Fitting a nanobody to a CdiA tRNA nuclease domain

A surface that mixes greasy and charged side chains poses a chemical problem: a binder must cover nonpolar atoms without stripping water from charges it cannot pair. This site, on a tRNA nuclease CdiA C-terminal domain-containing protein from Bacillota, was such a surface, with valines, leucines and isoleucines set among lysines and glutamates.

Target sequence: MTGSLEGLTAAEKTVINDLTTVGKNVEIIPKTTATKTPDFLVNGVKTELKSLENPNLNTAITRIQKGFKQGAEVVIIDARQAGLTAEQASQVLTRASGTYEGKLLPGKVEIWTVEGIIKG

Starting nanobody (VHH): EVQLVESGGGVVQPGGSLRLSCAASGFTIKFLYMYWYRQAAGIERELIASISVAGGIKYVDSVKGRFTISRDNSENTMYLQMNSLRAEDTGLYYCASDNPRSPVWWSEDDYYWGQGTLVTVSS

All structures were computed, and every effect on binding came from calculation rather than experiment. Numbering ran sequentially along each chain, not by an antibody scheme, and CDR1 to CDR3 denoted the nanobody's binding loops. Each candidate was made from the parent sequence, the best design up to that point.

1. K30R exchanged one positive side chain for another in CDR1. The starting nanobody had no reliable placement on the target, so K30 had no assignable partners. In simulations of the complex, the variant bound about as favorably as the parent sequence. Its placement was also uncertain, and the change was not kept.

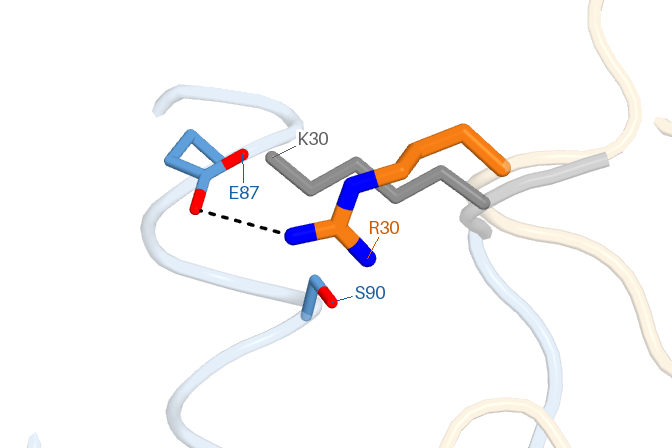
K30R near target E87 and S90, with the old side chain gray, the new one orange and target residues blue. Throughout, dashed lines are the polar contacts of just the one model drawn; a bond that most other predictions lack is treated as absent in the text.

2. I57W put a large aromatic ring in CDR2, replacing an isoleucine with no established contacts. Grafting it onto the parent sequence loosened the predicted grip on the target. No dependable structure emerged to explain why, and I57 stayed.

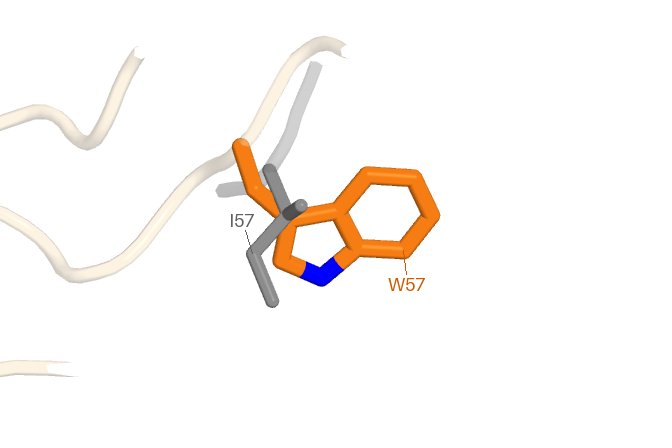
I57W, with no target residue close enough to be drawn.

3. S52R replaced a small CDR2 serine, its partners unknown, with a long cation. This binder was predicted to underperform the parent sequence and was discarded. Size or charge may have mattered, but the complex was too uncertain to tell.

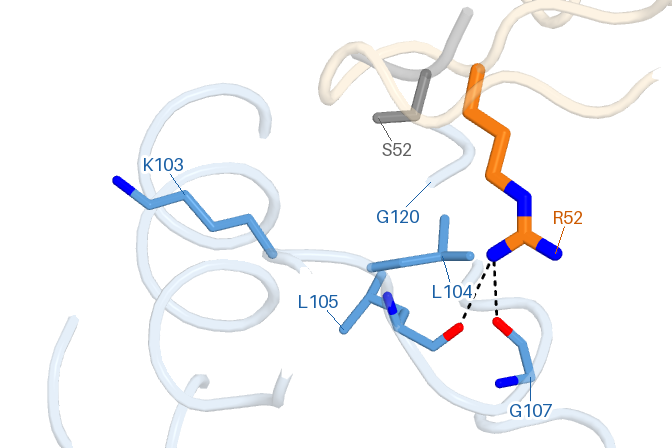
S52R near target K103, L104, L105, G107 and G120.

4. K58M removed a CDR2 charge whose contacts were likewise undefined. Computationally, the candidate bound unfavorably compared with the parent sequence. It found no settled position that could suggest a cause, and K58 was retained.

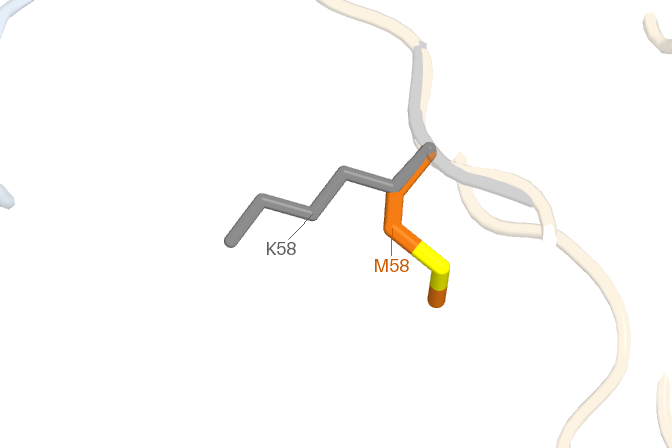
K58M, with the old binder laid onto the new pose and no target residue near enough to draw.

5. F31L+P100E took an aromatic ring from CDR1 and swapped a CDR3 proline for an acid; neither old residue could be located against the target. Predicted binding dropped, and the pair was rejected. The interface remained unresolved, and neither change could be blamed alone.

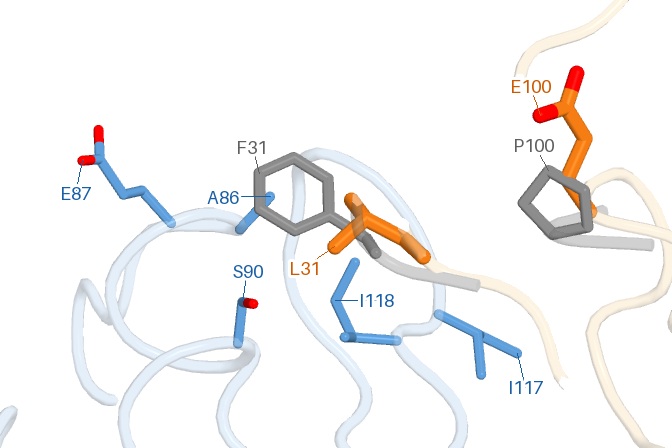
F31L+P100E near target A86, E87, S90, I117 and I118.

6. A54L+G56L enlarged two tiny CDR2 residues with no known partners. In the modelled complex, the variant bound less favorably than the parent sequence. There were no trustworthy contacts to account for this, and the starting design remained the parent.

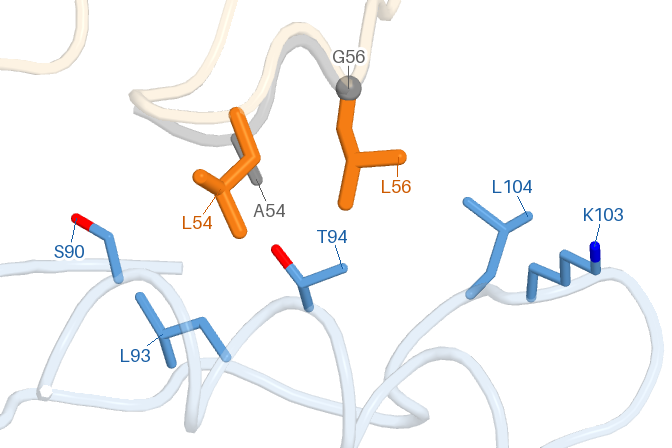
A54L+G56L near target S90, L93, T94, K103 and L104, with the old binder laid onto the new pose.

7. P103W replaced a CDR3 proline, also without defined contacts, with tryptophan. The change improved the predicted grip and was carried forward. The nanobody now had a credible placement, with W103 lying against target D18, V22, W112 and I117. The broad indole probably anchored the loop by covering this largely nonpolar patch, although freeing the backbone from proline may also have helped.

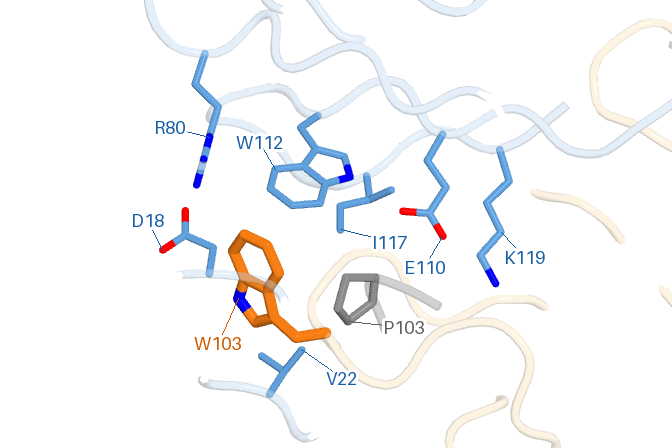
P103W near target D18, V22, R80, E110, W112, I117 and K119.

8. K58S+W103I+Y111F altered a CDR2 lysine resting on target L104, the tryptophan covering target D18, V22, W112 and I117, and a CDR3 tyrosine with no consistent partner. The binder was predicted to underperform the parent sequence by a wide margin and was discarded. Its placement became uncertain again. Isoleucine was plausibly too small to stand in for the indole, though the other changes could have contributed.

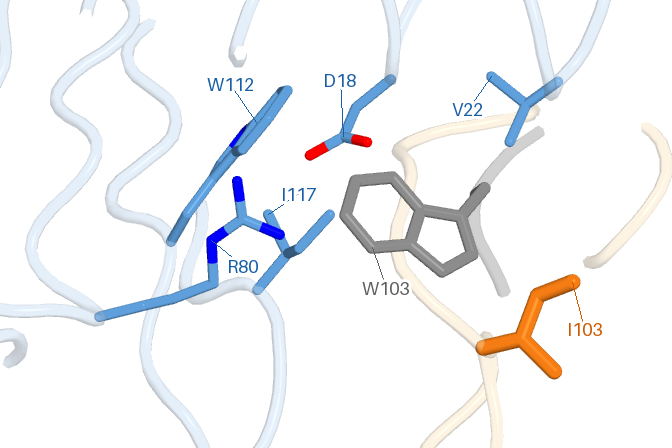
W103I near target D18, V22, R80, W112 and I117, with the variant laid onto the earlier design's pose.

9. S52N lengthened a CDR2 serine that only grazed target K103. Computationally, the candidate bound favorably compared with the parent sequence, and replaced it. N52 formed a hydrogen bond to the backbone of target K103, while binder V104 gained packing against target V22 and I117, and binder W105 against V22. The amide apparently reached a backbone group that serine could not. Arginine had perhaps been too long or too charged, though it was tried in a different parent.

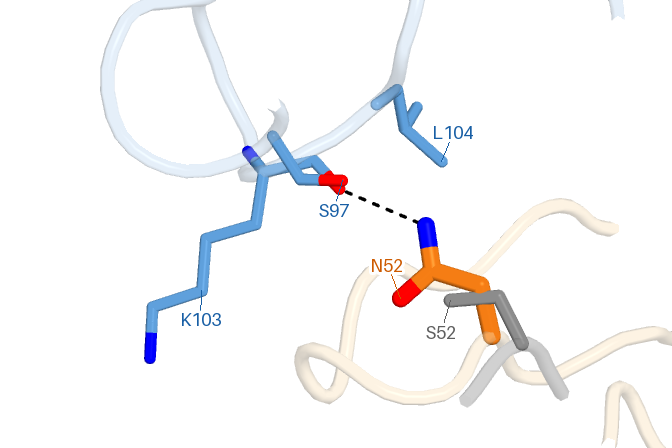
S52N near target S97, K103 and L104.

10. Y33V+P100M changed a CDR1 tyrosine lying against target G120 and a CDR3 proline whose backbone hydrogen-bonded to that of target I117. Predicted binding rose, and both changes were kept. M100 preserved the backbone bond and added packing against target G116 and I118, whereas V33 merely brushed target K119. The backbone of binder N99 gained a hydrogen bond to K119, while binder V104 and W105 gave up some packing. Methionine's flexible, nonpolar chain probably suited this target strand, but its share of the gain was not isolated.

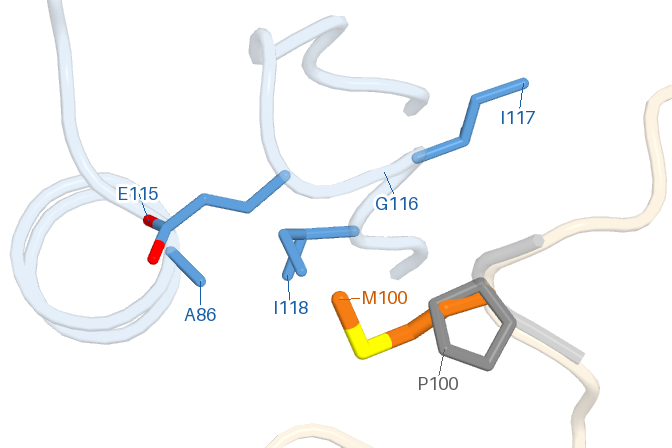
P100M near target A86, E115, G116, I117 and I118.

11. F31Y added a hydroxyl to the CDR1 ring that sat on target helix residues A86, E87 and S90. In simulations, the variant bound about as favorably as the parent sequence, so F31 stayed. Y31 kept that packing and hydrogen-bonded to E87, and binder A54 gained contact with target K103. The new bond may only have repaid the cost of taking its polar groups out of water.

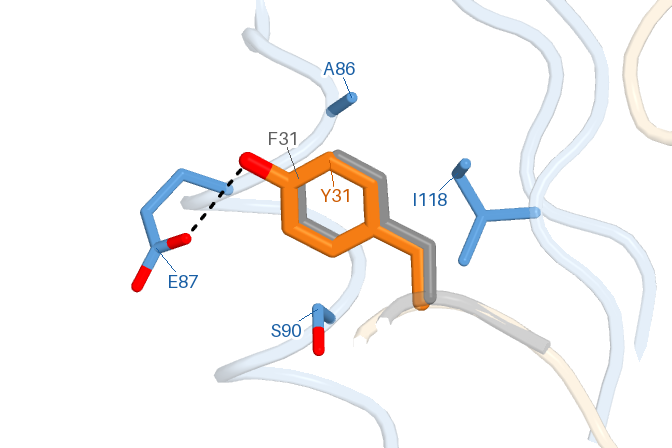
F31Y near target A86, E87, S90 and I118.

12. I57T+R101Y+S107D changed a CDR2 isoleucine that skimmed target G102 and L104, and two CDR3 residues without lasting target contacts. Grafting the set onto the parent sequence improved its modelled grip, and all three were adopted. T57 still skimmed the same residues, Y101 lightly met target E115, and D107 had no steady partner. Elsewhere, binder A54 gained packing with target K103, and binder W103 with target D18. The changed residues' own contacts did not explain the gain; altered loop shape or a charge better suited to the site's lysines might have.

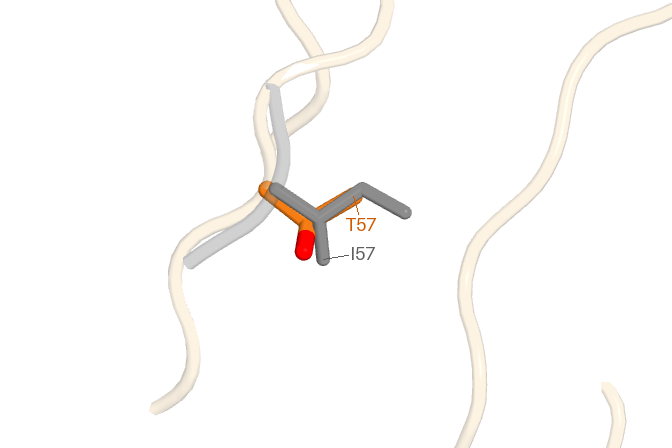
I57T, with no target residue close enough to be drawn.

13. N52S+M100R+Y101F replaced the asparagine bonded to the backbone of target K103, the methionine lying along target G116 to I118, and the tyrosine grazing target E115. The binder was predicted to fall far short of the parent sequence and was rejected. It could no longer be placed reliably. Losing the amide's hydrogen bond and bringing a charge against a nonpolar stretch of strand were both plausible causes, but the three changes could not be separated.

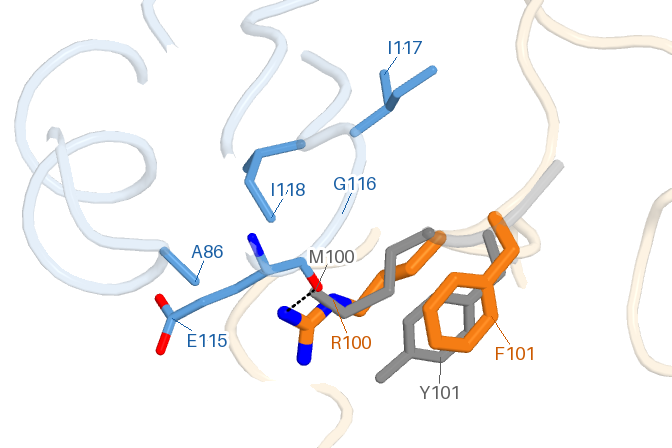
M100R+Y101F near target A86, E115, G116, I117 and I118.

14. M100P+Y101R+W103P restored three starting residues in CDR3. M100 had lain along target G116 to I118 and Y101 had brushed E115, while W103 had covered its patch and made a backbone hydrogen bond to target K24. Computationally, the candidate bound very unfavorably compared with the parent sequence, and was dropped. P100 kept the backbone bond to target I117 without the packing, R101 had no stable contact, and P103 rested only on target V22. Binder D98 gained contact with target K119. The loss of nonpolar coverage was the likeliest explanation.

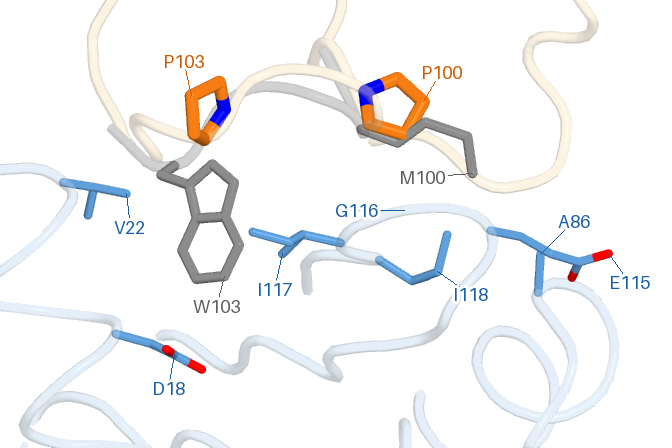
W103P+M100P near target D18, V22, A86, E115, G116, I117 and I118.

15. A54W+W103M+W105I added a tryptophan to CDR2 and removed two from CDR3. A54 had touched target T94 and K103, W103 had held the patch around target W112, and W105 had met target K24, V42, V74, I76 and E110, hydrogen-bonding to E110. Predicted binding dropped sharply, and the parent sequence stood. W54 reached target L93, T94, S97, L105 and G120 and hydrogen-bonded to S97 and the K103 backbone, but binder N52 lost its own bond to that backbone. M103 kept the packing partners but not the bond to target K24. I105 still met target V42, V74 and I76, with a backbone bond to E110. Crowding in CDR2 or a poorer fit without the indole at 103 may have outweighed the new contacts, though no change was tested alone.

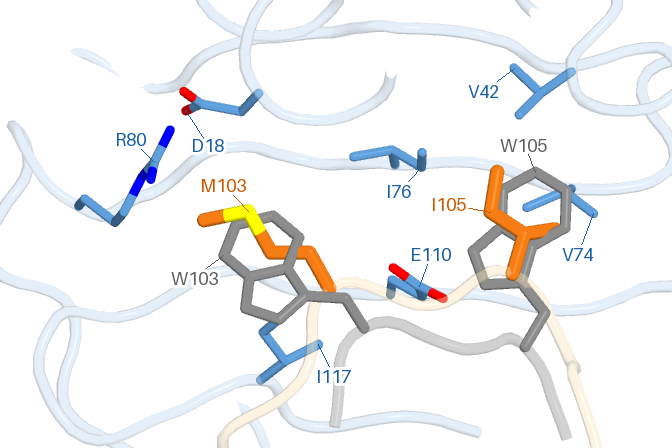
W103M+W105I near target D18, V42, V74, I76, R80, E110 and I117.

16. W105P put proline in place of the CDR3 tryptophan that spanned target K24, V42, V74, I76 and E110 and hydrogen-bonded to E110. In simulations, the variant bound about as favorably as the parent sequence, which was retained. P105 packed only against target E110 and K119, and binder S102 lost its backbone hydrogen bond to K119. The contacts did not explain this tolerance, which suggested that W105 contributed less than its footprint implied.

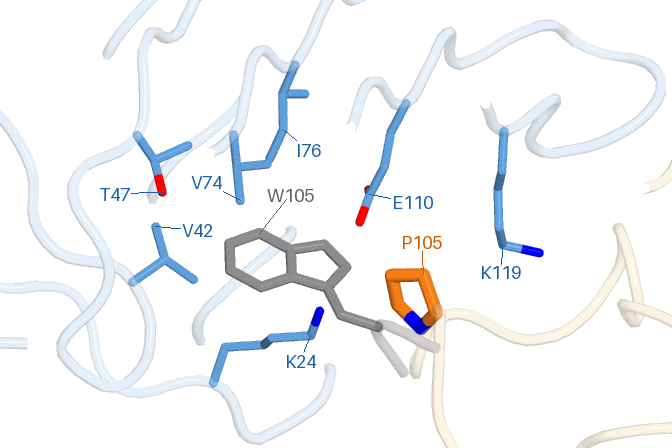
W105P near target K24, V42, T47, V74, I76, E110 and K119.

The best design overall was candidate 12, carrying Y33V+S52N+I57T+P100M+R101Y+P103W+S107D. It had a confidently modelled interface and was predicted to bind far better than the starting nanobody.

Final sequence: EVQLVESGGGVVQPGGSLRLSCAASGFTIKFLVMYWYRQAAGIERELIASINVAGGTKYVDSVKGRFTISRDNSENTMYLQMNSLRAEDTGLYYCASDNMYSWVWWDEDDYYWGQGTLVTVSS

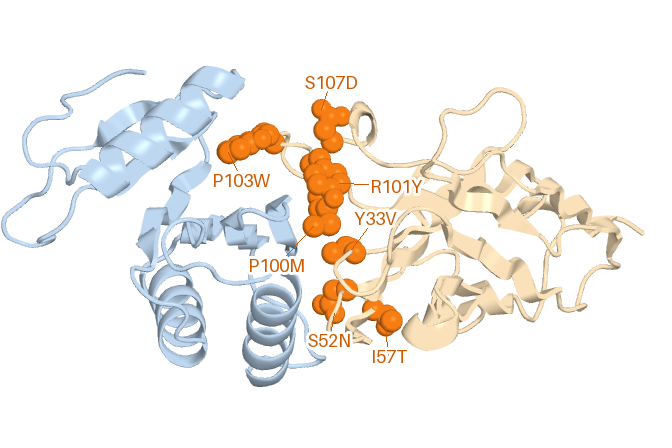
The whole final complex, with the target pale blue, the binder pale orange and side chains that differ from the start as orange spheres.

The predictions most clearly favored a broad aromatic side chain at binder position 103, where tryptophan covered target D18, V22, W112 and I117, and a compact amide at 52, where asparagine reached the backbone of target K103. Each was supported by a single change. On evidence from combined changes only, they also favored a flexible, nonpolar methionine at 100, along target G116 to I118. Around this core, binder position 31 accepted phenylalanine or tyrosine against the target helix, binder K30 formed a salt bridge with target E87, and binder K58 rested on target L104. Binder position 105 tolerated proline despite its tryptophan's wide reach.

The predictions disfavored arginine at binder position 52, methionine at 58, and candidates with added bulk at 54, 56 or 57, although most of these were tried before the nanobody had a settled placement. The steepest losses came in combinations that removed binder W103, or N52 and M100 together. Extra contacts alone did not ensure better predicted binding.